# Side-chain choices in a minibinder for EutL

The target was the circularly permuted BMC domain of EutL, a bacterial microcompartment shell protein from Escherichia coli.

Target sequence: MPALDLIRPSVTAMRVIASVNADFARELKLPPHIRSLGLISADSDDVTYIAADEATKQAMVEVVYGRSLYAGAAHGPSPTAGEVLIMLGGPNPAEVRAGLDAMIAHIENGAAF

Starting minibinder sequence: MEEKAIAKVKKKLGNSVKPKVLYTFTGKRRILYVILVKGKKKSYIVFAVVDKRTGKAYILAILSSDGPKYINMEEQ

The two are predicted to dock like this:
């Protein structure tokens, strides 16, 4: 199946990892029920963090990692211009996809939900 | 671009480490490499980022089994 790299107004990349790497899960001490990951990046940091929080309420997913890609950069643009990376974890690819879809909907529809 | 991320990891953690890229995530401007680094006593997950336009690499995070430890790789 082709990787999802569709460009949306705020979303710059998305990928589902159907089966998390065992070493990754061990090193991050992921709970055993987190078996799939979803990665998403967008170019609006505040909007993306809000969308991630809402996605955890709409699917059985957790935020495993979230950070601005420009955080701490000495030569980075303004705080409002950086890409943000969110990694969701869930029990299976379907829940992860549901969480990612919820994020995309919030980002595309002005994530003020 | 992977080579630049790996070089940055070795510069930060030592040339003797053996980095293994687990995932590559390509964004609009940057590429994230999720890298397993096996050290002598413990392993780390490193998030390394390469800017697609400049080729410049940054370490975004170094995470270990003792819990997440975020290190700002820019000048303090």
């Amino acid at each position: 199946m082709p990787a999802l790299d569709l460009i949306r107004p705020s979303v710059t990349a998305m990928r589902v990892i159907a089966s998390v790497n065992a070493d990754f899960a061990r090193e991050l001490k992921l709970p055993p029920h987190i078996r799939s990951l979803g990665l998403i990046s967008a170019d609006s940091d505040d909007v993306t963090y809000i969308a991630a929080d809402e996605a955890t309420k709409q699917a059985m997913v957790e935020v495993v990692y979230g950070r601005s890609l420009y955080a701490g950069a000495a030569h980075g643009p303004s705080p409002t211009a950086g890409e943000v990376l969110i990694m969701l974890g869930g029990p299976n690819p379907a829940e992860v996809r549901a969480g990612l879809d919820a994020m995309i909907a919030h980002i595309e529809n002005g994530a003020a939900f | 671009m992977e080579e630049k991320a790996i070089a940055k990891v070795k510069k930060k953690l030592g040339n003797s480490v053996k980095p293994k890229v687990l995932y590559t995530f390509t964004g609009k401007r940057r590429i994230l490499y999720v890298i397993l680094v096996k050290g002598k006593k413990k392993s780390y997950i490193v998030f390394a980022v390469v800017d697609k336009r400049t080729g410049k690499a940054y370490i975004l995070a170094i995470l270990s089994s003792d819990g997440p430890k975020y290190i700002n790789m820019e000048e303090q």

All structures were computed, and every statement about binding rests on a prediction rather than a measurement.

## The binder's later strands and the target helix

Step 1 introduced Y70E into the binder, and predicted binding was unchanged. Neither tyrosine nor glutamate at this fifth-strand position made lasting contact with the target. Contacts elsewhere shifted to no net effect, and the starting design remained the current lead.

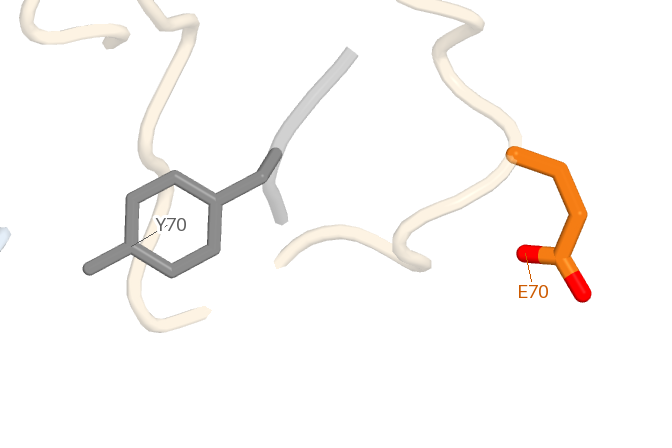
Binder mutation Y70E, with the old binder laid onto the new pose and no target residue near enough to draw; close-ups show old side chains in gray, new ones in orange and target residues in blue. Dashes in these pictures mark polar contacts in a single prediction; a bond that most other predictions lack is treated as absent in the text.

Step 2 made L63F in the fourth strand, and predicted binding was greatly improved. The leucine had rested against target L28, whereas phenylalanine reached both L28 and Y65. The larger ring probably filled the space between these hydrophobic side chains, one on the target's helix and one on its sheet. Although binder R30 lost its salt bridge to target E83, this variant became the current lead.

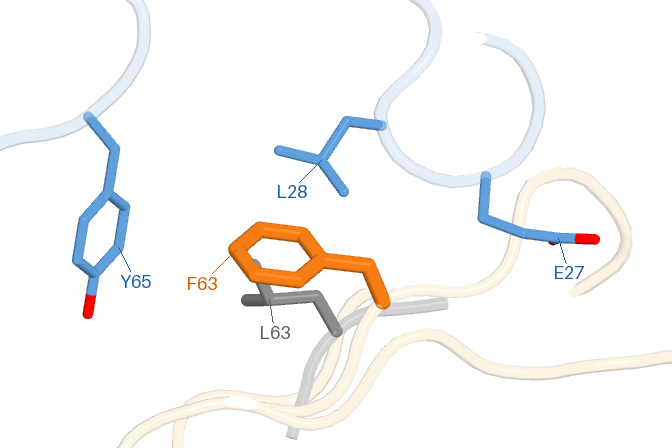
Binder mutation L63F beside target E27, L28 and Y65.

In step 3, S43R/Q76I left predicted binding unchanged. Binder S43, in the third strand, had hydrogen-bonded to target R26 and E27. Arginine instead formed a salt bridge with target D23 but lay near the positive charge of R26, so attraction and repulsion may have cancelled. The binder's terminal residue 76 had no stable contact in either form. Neither mutation was kept.

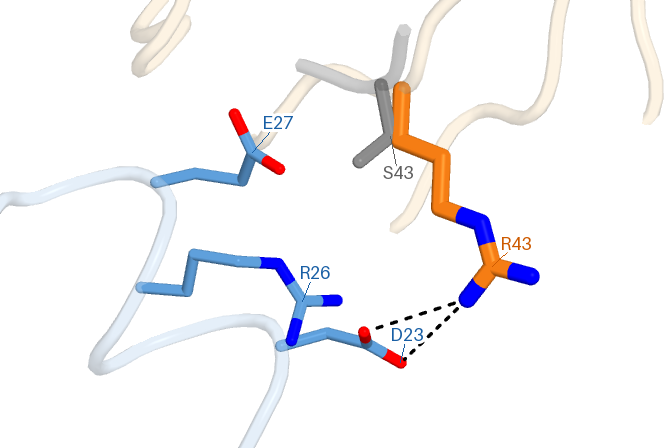
Binder mutation S43R with target D23, R26 and E27.

Step 4 applied Y70E to the design carrying F63, and predicted binding was improved. Binder position 70 again had no consistent partner, but the salt bridge from binder R30 to target E83 returned. Any benefit seemed indirect, and the contacts did not establish why the result differed from step 1. The mutation was carried forward.

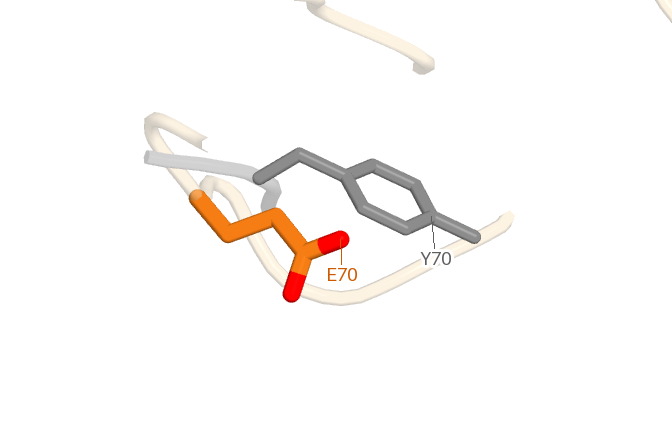
Binder mutation Y70E, with no target residue close enough to be shown.

Step 5 combined L22S/R30L/L60Q/E75M, which sharply reduced predicted binding. Binder S22 gave up the leucine's contact with target N21, and L30 could not pair with target E83. Binder Q60 stayed against target L69 but exchanged its other packing for hydrogen bonds to Y65 and the backbone of S68 and Y70. Binder M75 newly reached target L28, V64 and Y65.

Meanwhile, binder Y23 and T24 lost their hydrogen bonds to target N21 and R15. A loosened first strand and the missing charge pair may have outweighed the gains, although no single mutation could be blamed. All four were discarded.

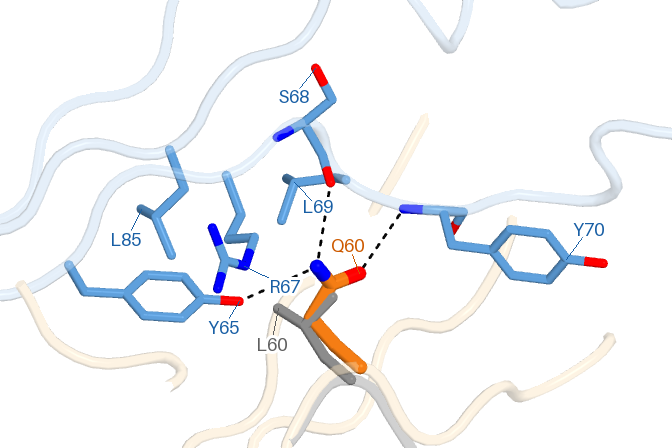
Binder mutation L60Q among target Y65, R67, S68, L69, Y70 and L85.

With I45V in step 6, predicted binding was essentially unchanged. The shorter third-strand side chain lost touch with target D23 but still lay against F24, E27 and L28, which apparently sufficed. The salt bridge between binder R30 and target E83 also disappeared, suggesting that it was not essential by itself. The current lead retained I45.

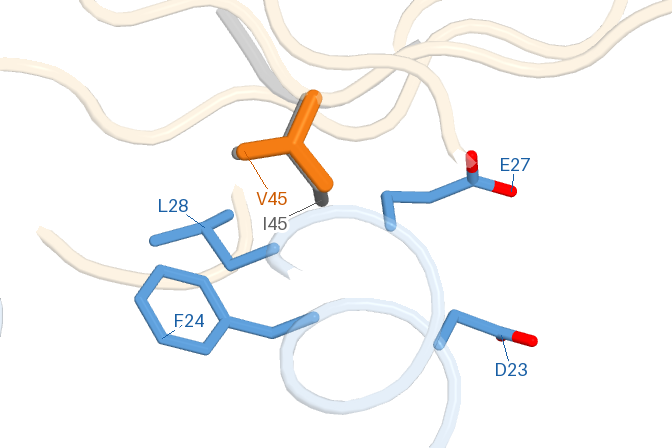
Binder mutation I45V against target D23, F24, E27 and L28.

## The first strand, its loop and the helix-facing edge

Step 7 placed G27E in the loop after the binder's first strand, and predicted binding was greatly reduced. Glycine had only grazed target A13, S41 and E83. Glutamate packed against A13 and formed a salt bridge with target R15, but the pose shifted. Binder T24 lost its backbone hydrogen bond to R15, and binder F25 left target A13 and M14. A carboxylate may have been poorly suited to a site near target E83, finding a positive partner only at the expense of the strand's fit. The mutation was dropped.

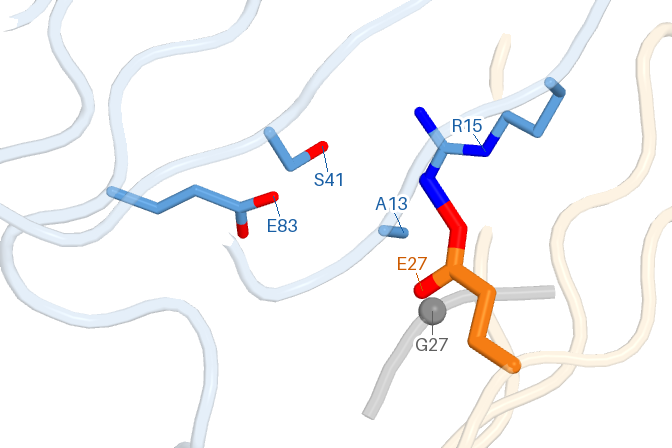
Binder mutation G27E with target A13, R15, S41 and E83.

Step 8, T26P/S43T, improved predicted binding. Binder position 26 only brushed target A13 before and after, while T43 replaced the serine's hydrogen bonds to target R26 and E27 with packing against E27. Binder E70 also began to contact target Y65 and R67. Proline may have stiffened the end of the first strand, and threonine generally suits a β-strand, but their contributions were not separated. Both entered the current lead.

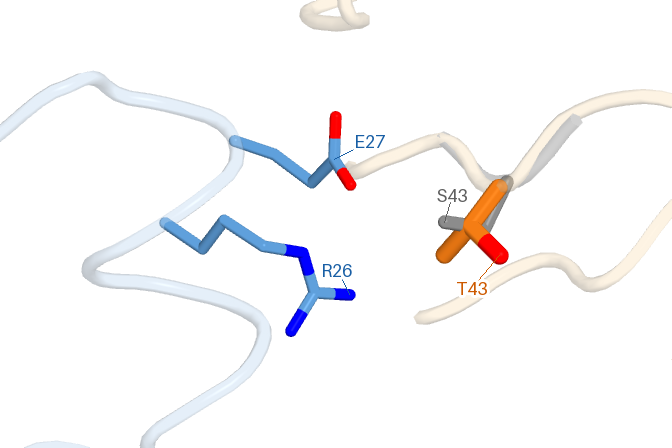
Binder mutation S43T next to target R26 and E27.

Step 9 tested G27M/K28R, and predicted binding stayed about the same. Methionine reached target A13, S41 and L69. Arginine preserved the lysine's contact with target T12 and its backbone hydrogen bond to E83, adding a hydrogen bond to S10 and a salt bridge to D43. Elsewhere, binder L60 and E70 lost hydrogen bonds to target R67 and Y65, respectively, which perhaps offset these additions. The current lead stayed as it was.

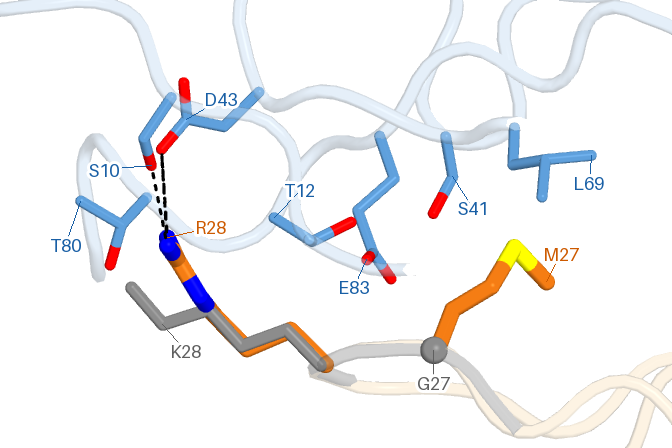
Binder mutations G27M/K28R with target S10, T12, S41, D43, L69, T80 and E83.

In step 10, T24Y/L36R/T43D/Y58W reduced predicted binding severely. The variant could not be placed reliably on the target, so only the old contacts could be examined. Binder T24 had made the backbone hydrogen bond to target R15, while binder L36, T43 and Y58 had touched target D23, E27 and A71, respectively. Aspartate near target E27 might have been repelled, and the larger side chains might have crowded the interface, but the cause remained unresolved. The set was rejected.

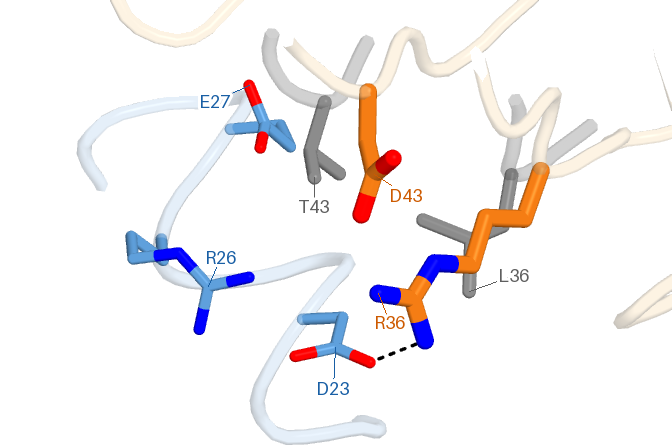
Binder mutations L36R/T43D with target D23, R26 and E27.

## The target's sheet and the binder's tail

Step 11 introduced M73Y into the binder's tail, and predicted binding was reduced. Methionine had touched target L69, whereas tyrosine lay against target Y49, A52, V63, G66 and I86. With this relocation, binder L60 lost its backbone hydrogen bond to target R67 and its packing against L69, and binder E70 lost its hydrogen bond to target Y65. Accommodating the ring probably cost more than its packing returned, and M73 was retained.

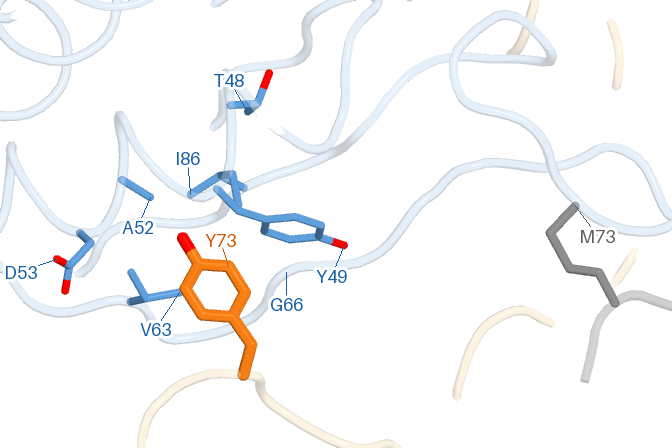
Binder mutation M73Y, with the old binder laid onto the new pose, among target T48, Y49, A52, D53, V63, G66 and I86.

Step 12 brought together F25L/G27M/K28R/L32F, and predicted binding was improved. Binder L25 kept contact with target A13, M14 and L39 but relinquished R15, I40 and L85. Binder M27 covered target S41, L69, E83 and L85, and binder R28 again reached target S10 and D43. In the second strand, F32 touched target M87 as well as L85.

Because G27M/K28R alone had made no difference, the gain appeared to require one or both of the other mutations. Plausibly, a smaller residue at binder position 25 let M27 and F32 settle around target L85. All four were carried forward.

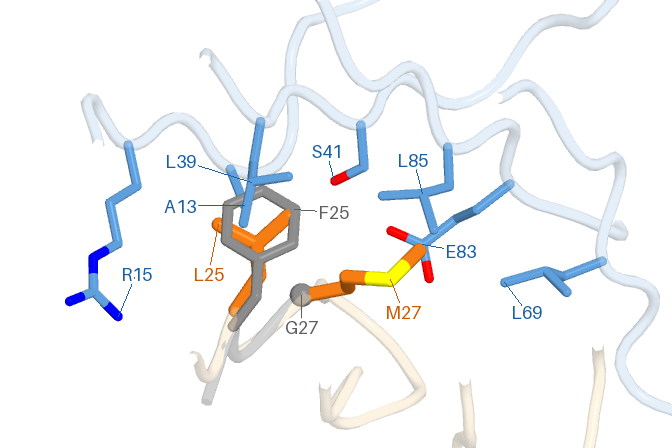
Binder mutations F25L/G27M with target A13, R15, L39, S41, L69, E83 and L85.

For T24V/V34I/R53K/M73F in step 13, predicted binding was reduced. Binder V24 kept the backbone hydrogen bond to target R15, I34 still met target F24, and position 53 remained without a regular partner. Binder F73 leaned on target R67, where methionine had only skimmed R67 and L69. These contacts offered little explanation, although binder Y23, M27 and R29 lost packing against target F24, L85 and A81, respectively. None of the mutations was adopted.

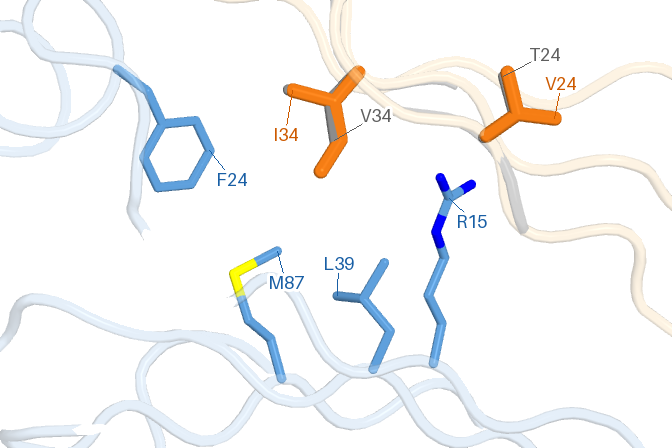
Binder mutations T24V/V34I with target R15, F24, L39 and M87.

Step 14 made E70F and left predicted binding unchanged. The glutamate had hydrogen-bonded to target Y65 and formed a salt bridge with R67, while phenylalanine simply rested against Y65. Aromatic packing may have compensated for the polar contacts, or those contacts may have contributed little. The current lead kept E70.

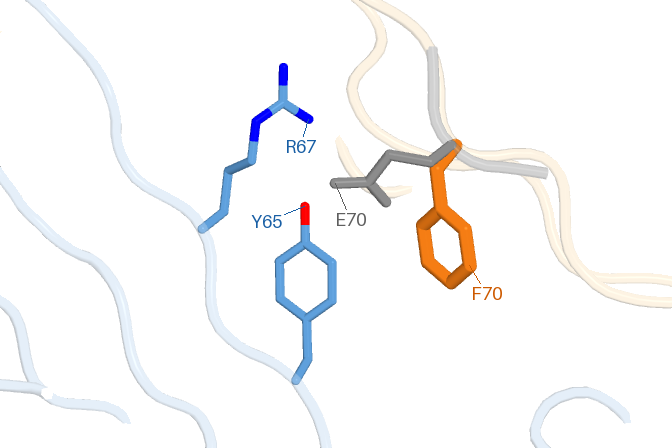
Binder mutation E70F beside target Y65 and R67.

## The interface as a whole

The best design was the variant from step 12, which differed from the start by F25L/T26P/G27M/K28R/L32F/S43T/L63F/Y70E. Its predicted binding was greatly improved over the starting design, and its interface was modelled with confidence.

Final sequence: MEEKAIAKVKKKLGNSVKPKVLYTLPMRRRIFYVILVKGKKKTYIVFAVVDKRTGKAYILAIFSSDGPKEINMEEQ

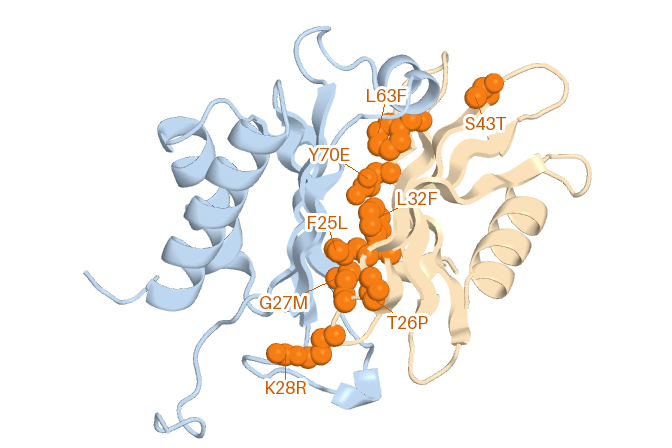
The whole final complex, with the target in pale blue, the binder in pale orange and side chains that differ from the start as orange spheres.

The predictions favored a hydrophobic binder face spanning the target's helix and sheet. The clearest preference was for phenylalanine at binder position 63, bridging target L28 and Y65, alongside binder V34, I45 and F47 around target F24. Binder L25, M27 and F32 covered target A13, L39, L85 and M87, and were favored as a group with R28, which reached target S10 and D43.

Around this core, the favored models held backbone hydrogen bonds from binder T24 to target R15 and from binder L60 to target R67. Binder P26 and T43 were favored as a pair. Glutamate at binder position 70 helped in only one of two backgrounds, and phenylalanine later served about as well.

The predictions argued against glutamate at binder position 27 and tyrosine at 73. Less directly, they disfavored combinations that made binder positions 22 and 60 polar or put charges at 36 and 43. New salt bridges and extra packing tended to bring no predicted benefit when the backbone hydrogen bond to target R15 or R67 was lost.